Engineer: This site on antibiotic biosynthesis monooxygenase mixes nonpolar helical surface with charged, mostly acidic side chains. How does a nanobody cover the former without stranding the charges away from water?

The target sequence is: MIKVLIERVIAEGLEVPYEAAARNILQRAIQSPGYLFGESFIDMQRPNYRFVIVTWQNYHSWERWEQSPERRECLDAFAPLLLEEEKITLLEPL

The starting nanobody is: QVQLQESGGGLVQAGGSLRLSCAASGSSISGFSPGWYRQAPGKQREFVAISMIGSLLYAGSVKGRFTISRDNAKNTVYLQMNSLEPEDTAVYYCNVTKGITIYWGQGTQVTVSA

Here is the predicted structure of the unmutated complex.
């Protein structure tokens, strides 16, 4: 089991369309083999800083989704809403 | 690799117009989604206009006054700014996005005097 920490910085004024697009990409990920769980978070002091923690069965399941045409299509729909490229950190249990 | 350079900023009186240009070099931007953003001193960078496949988004404060457009033959993005107000004073940045990739320009100052 692995966790994927995704960090995104959104432009001011784009919060609502970002939240809709972020829900869409998570809904598509739910259908991918090896998806387990996902949660979305906001930095309490910097509301334009957004976080997603997704749990996958293993690295291979995440890699298959990450490289999928479906994920790329979702990214094209919301990347214009971001100020910088998303940051992805892969985590495993200690 | 894409490099973006904004131009057309400057000092203008309230009610005036400016046209900002964002010239791209290195590669064609025809497959990218262009956008304009602005940042006033001490504030967060906010979106102004974004051209996406199938939609145009404008900030409420500029809707009806500003128009984003592009000329793929010149590899250039534009922002037409009409009926300028002092609150439009900011550094204006263009960007282009495709997939996870974002390229930013260096910005151009727009100052609107009362």
């Amino acid at each position: 089991m692995i966790k994927v920490l995704i960090e995104r910085v959104i432009a001011e004024g784009l919060e609502v369309p970002y939240e809709a697009a972020a829900r869409n990409i998570l809904q598509r990920a739910i259908q991918s083999p090896g998806y387990l769980f996902g949660e979305s978070f906001i930095d309490m002091q910097r509301p334009n800083y957004r976080f997603v923690i997704v749990t996958w069965q293993n690295y291979h399941s995440w890699e298959r989704w990450e490289q999928s045409p479906e994920r790329r299509e979702c990214l094209d729909a919301f990347a214009p809403l971001l100020l910088e490229e998303e940051k992805i950190t892969l985590l495993e249990p200690l | 690799q894409v490099q973006l350079q904004e131009s057309g900023g400057g000092l203008v009186q309230a009610g005036g117009s400016l046209r900002l240009s964002c010239a791209a070099s290195g590669s064609s931007i025809s497959g990218f989604s262009p956008g304009w953003y602005r940042q006033a001193p001490g504030k967060q960078r906010e979106f102004v206009a974004i051209s996406m496949i199938g939609s145009l988004l404008y900030a409420g404060s500029v809707k009806g006054r500003f128009t984003i457009s592009r000329d793929n033959a010149k590899n250039t993005v534009y922002l037409q700014m009409n009926s300028l107000e002092p609150e439009d004073t900011a550094v204006y940045y263009c960007n282009v996005t495709k997939g996870i990739t974002i390229y930013w320009g260096q910005g151009t100052q727009v100052t609107v005097s009362a």

Analyst: The structures are computer models, and every binding outcome is a prediction drawn from them. Numbering runs sequentially along each chain, without antibody conventions. The starting nanobody has no reliable placement on the target.

Engineer: What does the binder's lysine 98 to leucine, in CDR3, do to complex formation?

Analyst: It is predicted to leave it about the same. Neither version docks convincingly, so the start remains the current lead.

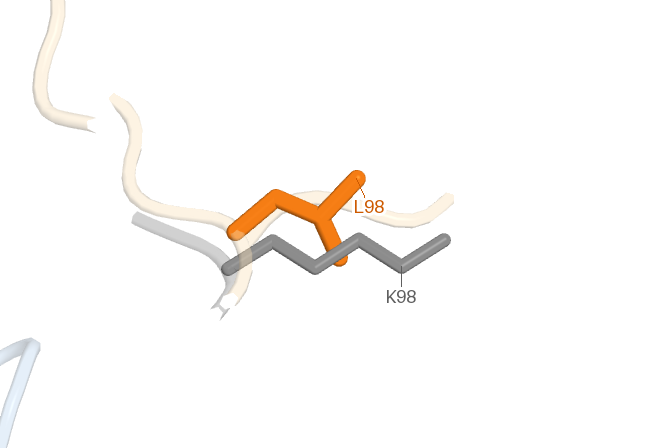
Lysine 98 to leucine, with no target residue near enough to draw; close-ups show old side chains gray, new ones orange and target residues blue. Dashes in these pictures mark polar contacts in a single prediction; the description keeps to bonds found in a majority of the models.

Engineer: Weaker or stronger with glycine 99 to tryptophan and isoleucine 102 to valine, both in CDR3?

Analyst: Weaker, by prediction. With no dependable pose before or after, contacts cannot say why.

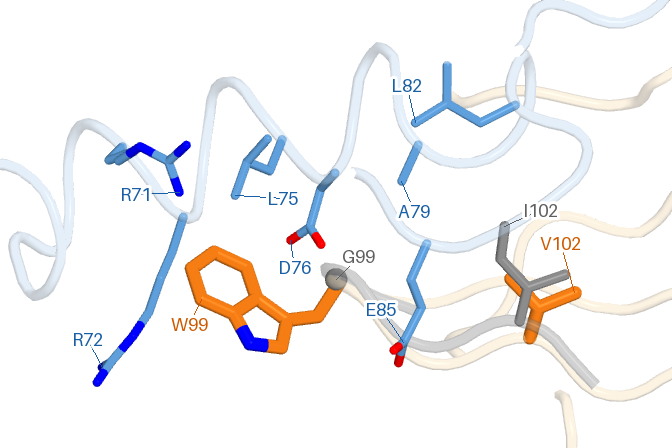
Glycine 99 to tryptophan and isoleucine 102 to valine, near target Leu75, Asp76 and Glu85.

Engineer: Does serine 33 to valine, in CDR1, leave affinity intact?

Analyst: Predicted affinity actually increases, making this the current lead. A definite pose emerges, with Val33 against the target's Pro80. A nonpolar branch probably suits that ring better than a hydroxyl does.

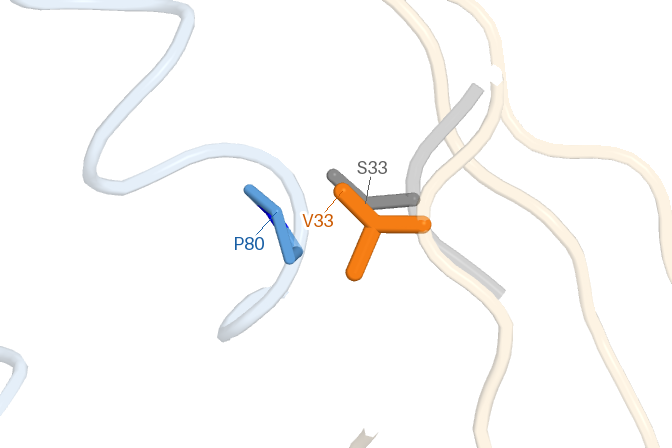
Serine 33 to valine, beside target Pro80.

Engineer: Can I order leucine 57 to tryptophan in CDR2, with threonine 101 to arginine in CDR3, without losing binding?

Analyst: Yes, predicted binding improves, and both carry forward. Neither old residue had a steady contact. Trp57 now covers the target's nonpolar Leu14, Pro17 and Leu81, while Arg101 forms a salt bridge with its Glu85. Either could account for the gain.

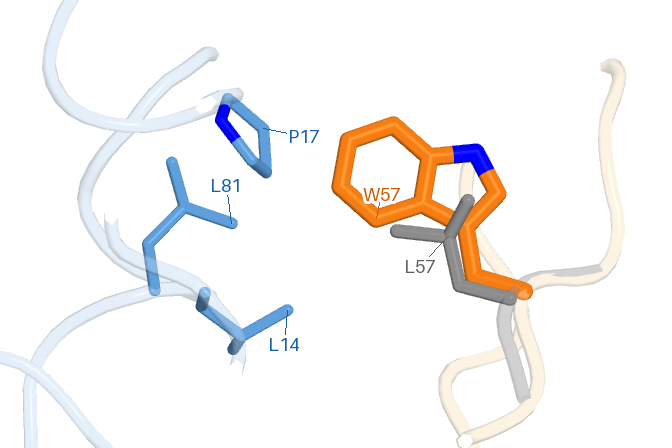
Leucine 57 to tryptophan, with target Leu14, Pro17 and Leu81.

Engineer: How do methionine 52 to arginine in CDR2, tryptophan 57 to leucine and threonine 97 to serine in CDR3 compare with the current lead?

Analyst: Predicted binding declines sharply, and the pose becomes uncertain. Met52 lay against the target's Pro80, Thr97 against Ala79 and Pro80, and Trp57 over its nonpolar patch. Adding charge and removing bulk there could both hurt.

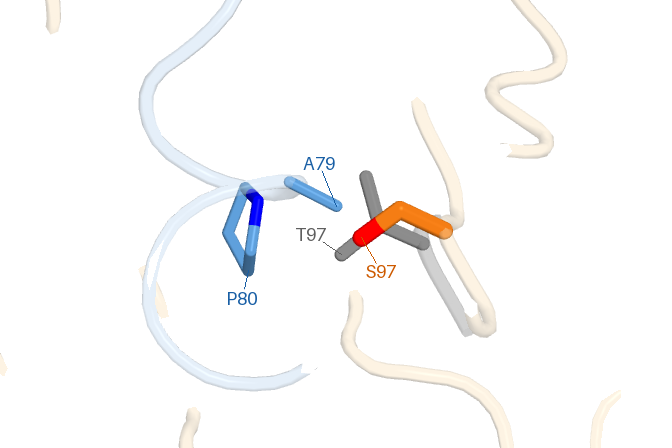
Threonine 97 to serine, near target Ala79 and Pro80.

Engineer: Your verdict on serine 55 to glycine in CDR2, with threonine 97 to serine and isoleucine 100 to proline in CDR3?

Analyst: Favourable: computed binding rises, and this becomes the current lead. Position 55 still has no steady contact. Ser97 keeps the target's Ala79 but loses Pro80, and Pro100 inherits the contact with Leu75. The binder's Ile102 gains packing and a backbone hydrogen bond with Glu85. Proline may set the loop's shape, though it isn't tested alone.

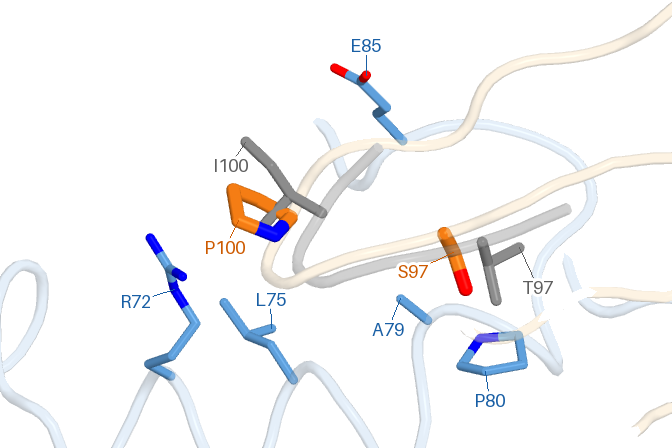
Threonine 97 to serine and isoleucine 100 to proline, near target Leu75, Ala79 and Pro80.

Engineer: What happens to the complex with serine 97 to tryptophan and arginine 101 to glutamate?

Analyst: Its formation is predicted to be strongly disfavoured, with no reliable pose. Tryptophan may crowd the target's Ala79, and glutamate puts a like charge where arginine paired with Glu85.

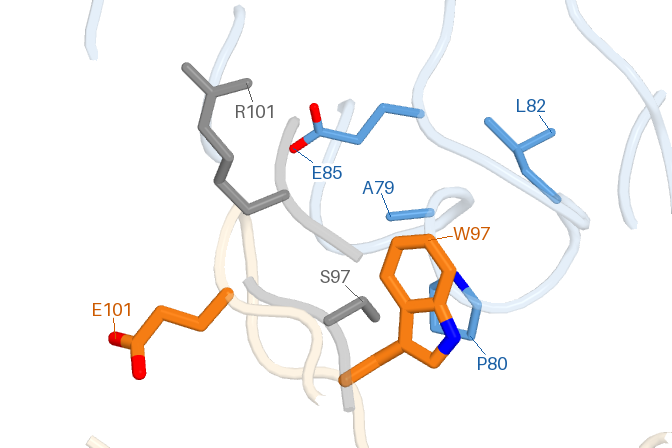
Serine 97 to tryptophan and arginine 101 to glutamate, near target Ala79 and Glu85.

Engineer: Weaker or stronger with serine 97 to asparagine, proline 100 to phenylalanine and arginine 101 to phenylalanine?

Analyst: Much weaker in the model, which cannot settle on a placement. The old residues met the target's Ala79, Leu75 and Glu85 respectively. Phenylalanine cannot replace the salt bridge, but any of these edits might contribute.

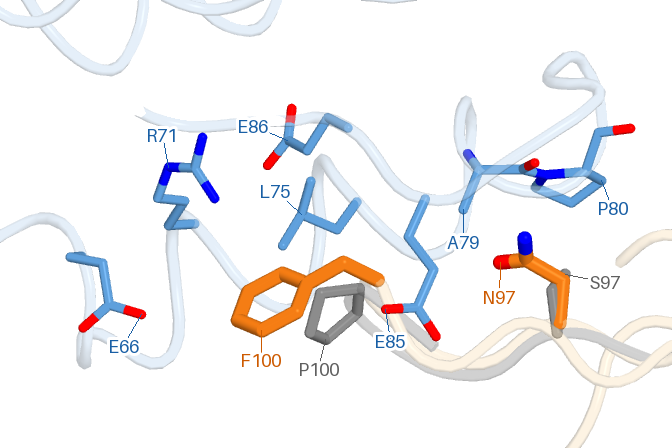
Proline 100 to phenylalanine and serine 97 to asparagine, laid onto the earlier pose near target Leu75 and Ala79.

Engineer: Is affinity intact after phenylalanine 32 to tyrosine in CDR1 and glycine 54 to aspartate in CDR2?

Analyst: It is predicted to increase, and both join the current lead. Neither position steadily touches the target before or after, so contacts don't explain the gain.

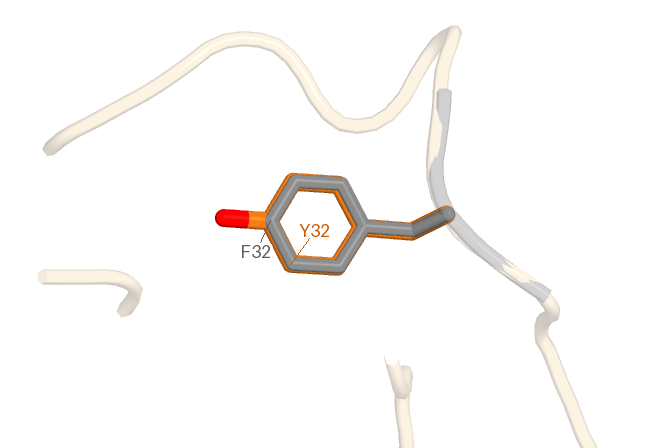
Phenylalanine 32 to tyrosine, with no target residue near enough to draw.

Engineer: Can I safely order valine 33 to asparagine, glycine 99 to asparagine and arginine 101 to valine?

Analyst: No, expect a steep drop in binding. No trustworthy pose remains to support Val33's packing on the target's Pro80, Gly99's backbone hydrogen bond to Asp76 or Arg101's bridge to Glu85. Their separate costs are unknown.

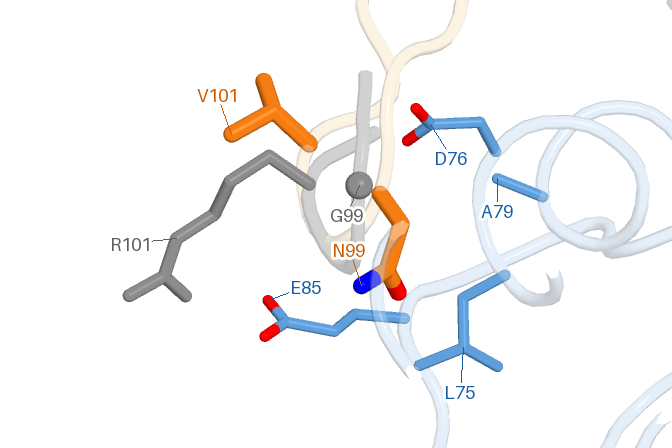
Glycine 99 to asparagine and arginine 101 to valine, near target Asp76 and Glu85.

Engineer: Against the current lead, how do glycine 99 to alanine and isoleucine 102 to glutamate fare?

Analyst: Modelled binding declines greatly, and docking becomes unreliable. Gly99 bonded to the target's Asp76, while Ile102 nestled among Ala79, Leu82, Glu84 and Glu85, its backbone bonded to the last. Another acid is probably unwelcome there.

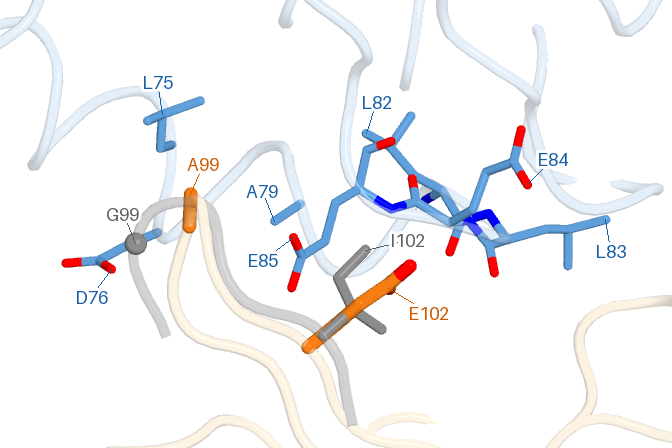
Isoleucine 102 to glutamate and glycine 99 to alanine, laid onto the earlier pose near target Asp76, Glu84 and Glu85.

Engineer: And the verdict on serine 97 to tyrosine with lysine 98 to arginine?

Analyst: Very unfavourable for predicted binding, with no settled pose. Lys98 only grazed the target's Arg72 and Asp76, and arginine keeps its charge. I suspect tyrosine is too bulky beside Ala79, though the pairing leaves that open.

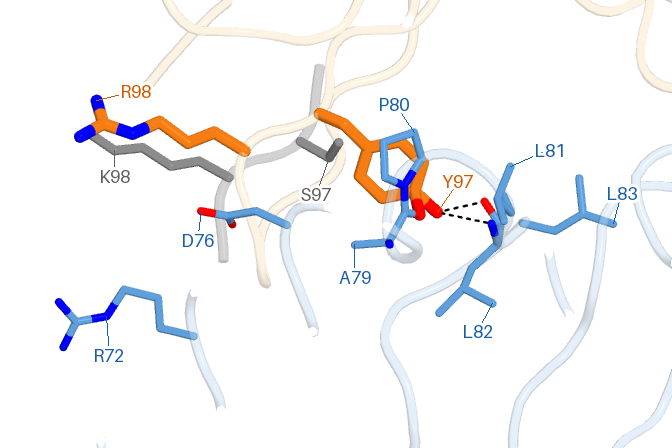
Serine 97 to tyrosine and lysine 98 to arginine, near target Arg72, Asp76 and Ala79.

Engineer: What does isoleucine 102 to leucine alone do to complex formation?

Analyst: It is predicted to disfavour it. Leu102 keeps the target's Glu84 and the backbone bond to Glu85, and gains Leu83, but stops packing against Ala79, Leu82 and Glu85. The residues are isomers, so branching position seems to matter.

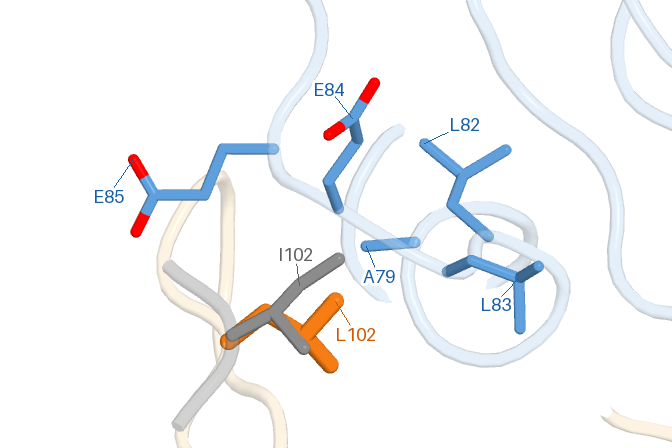
Isoleucine 102 to leucine, among target Ala79 and Leu82 through Glu85.

Engineer: Weaker or stronger with lysine 98 to tyrosine plus isoleucine 102 to leucine?

Analyst: Far weaker, as modelled. Leu102 shifts as before, Tyr98 loses lysine's light touch on the target's Arg72 and Asp76, and Arg101's salt bridge disappears. Tyrosine apparently adds to leucine's cost.

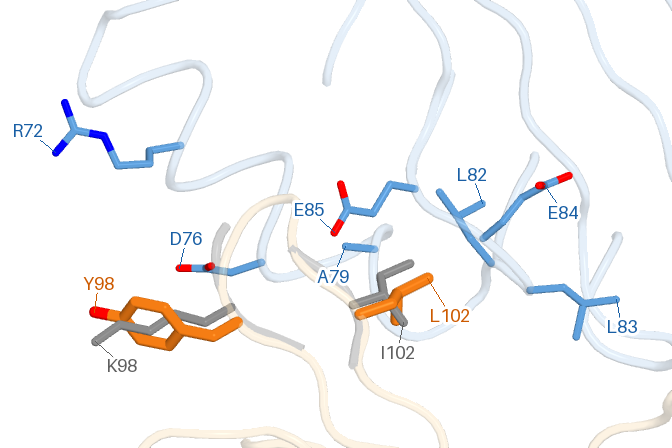
Isoleucine 102 to leucine and lysine 98 to tyrosine, near target Arg72, Asp76 and Glu85.

Engineer: Does affinity hold with valine 33 to serine and proline 100 to threonine?

Analyst: No, predicted affinity drops heavily. Ser33 only brushes the target's Pro80, though Thr100 still meets Leu75. The binder's Met52 gains Leu81, but Arg101 loses Glu85 and Ile102 loses Ala79, suggesting that CDR3 shifts.

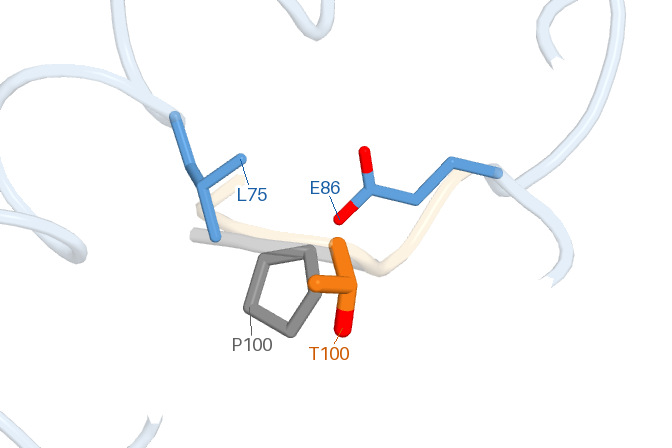
Proline 100 to threonine, near target Leu75 and Glu86.

Engineer: Can I order proline 100 to methionine without risking binding?

Analyst: No, binding is expected to fall substantially. Met100 keeps the target's Leu75 and adds Glu85 and Glu86, yet Arg101's bridge goes, along with Ile102's backbone bond and Ala79 contact. Proline's rigidity probably positions its neighbours, which extra contacts don't make up for.

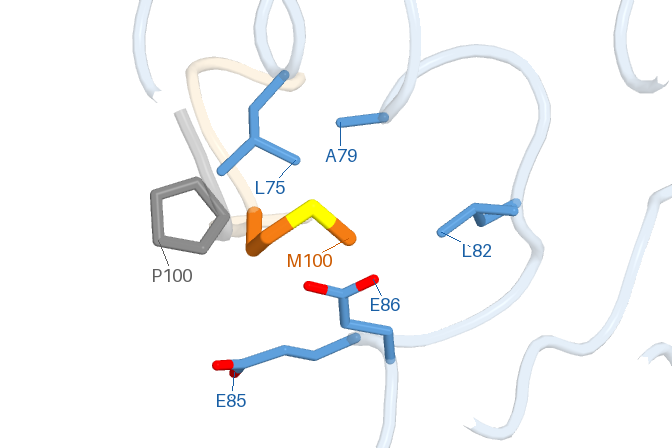
Proline 100 to methionine, near target Leu75, Glu85 and Glu86.

Engineer: How does glycine 99 to alanine by itself compare with the current lead?

Analyst: Predicted binding declines. Ala99 rests against the target's Leu75 and Asp76 but forfeits the backbone hydrogen bond. The binder's Pro100 moves from Leu75 to Glu85, and Ile102 loses Ala79 and its backbone bond. Even a methyl group seems to displace this loop.

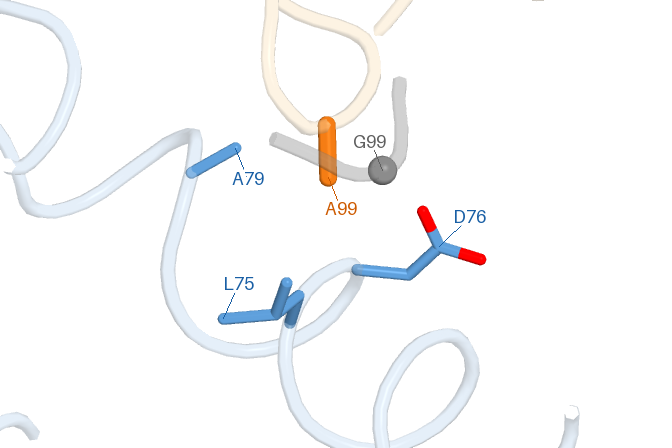
Glycine 99 to alanine, near target Leu75, Asp76 and Ala79.

Engineer: What verdict for valine 33 to serine, tryptophan 57 to leucine and proline 100 to threonine?

Analyst: Strongly unfavourable for computed binding. Ser33 still meets the target's Pro80, but Leu57 loses Leu81 and just skims Leu14 and Pro17, while Thr100 grazes Leu75, Glu85 and Glu86. The binder's Met52 trades Pro80 for Leu81, and its framework Arg45 and Glu46 release the target's Glu12. The whole interface seems to loosen.

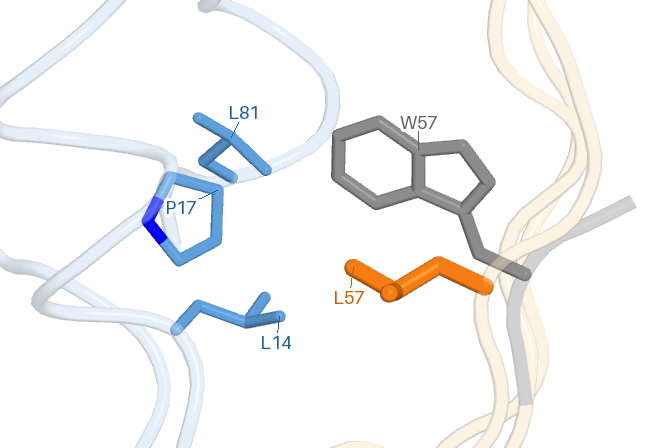
Tryptophan 57 to leucine, with target Leu14, Pro17 and Leu81.

Engineer: How is complex formation affected by lysine 98 to glutamate with isoleucine 102 to leucine?

Analyst: It is predicted to be heavily disfavoured. Leu102 retains isoleucine's contacts except the target's Ala79, and Glu98 has no steady partner. Repulsion from the target's Asp76 might explain why this does worse than leucine alone.

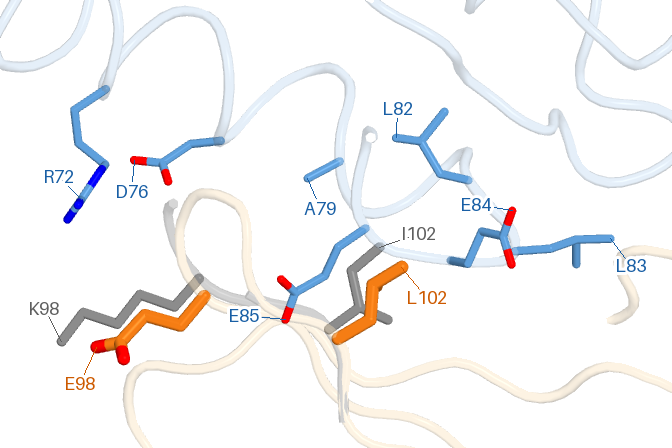
Isoleucine 102 to leucine and lysine 98 to glutamate, near target Arg72, Asp76 and Glu85.

Engineer: Which design is best overall, and what does this target want?

Analyst: The current lead, carrying Tyr32, Val33, Asp54, Gly55, Trp57, Ser97, Pro100 and Arg101. It is predicted to bind far better than the start, with a confidently modelled interface.

Its sequence is: QVQLQESGGGLVQAGGSLRLSCAASGSSISGYVPGWYRQAPGKQREFVAISMIDGLWYAGSVKGRFTISRDNAKNTVYLQMNSLEPEDTAVYYCNVSKGPRIYWGQGTQVTVSA

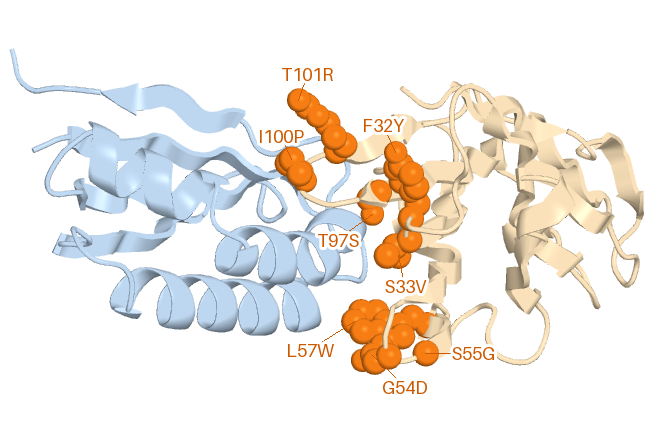
The whole final complex, target pale blue and binder pale orange, with side chains that differ from the start as orange spheres.

Analyst: The predictions favour nonpolar cover around the target's Pro80, from the binder's Val33, Ile50 and Met52, with Trp57's broad ring over Leu14, Pro17 and Leu81. The framework contributes hydrogen bonds to the target's backbone: Arg45 and Phe47 to Glu12, Tyr37 to Pro80, and Trp104 to Leu83.

In CDR3 they favour a small residue at 97 beside the target's Ala79, glycine at 99 bonding to Asp76, proline at 100 against Leu75, a positive charge at 101 for Glu85, and isoleucine at 102. Lys98 is worth keeping despite its light contact. On evidence partly from combined edits, avoid bulk at 97, polar residues at 33, acids at 98, 101 or 102, and edits that add local contacts at the expense of the loop's bonds to Asp76 and Glu85.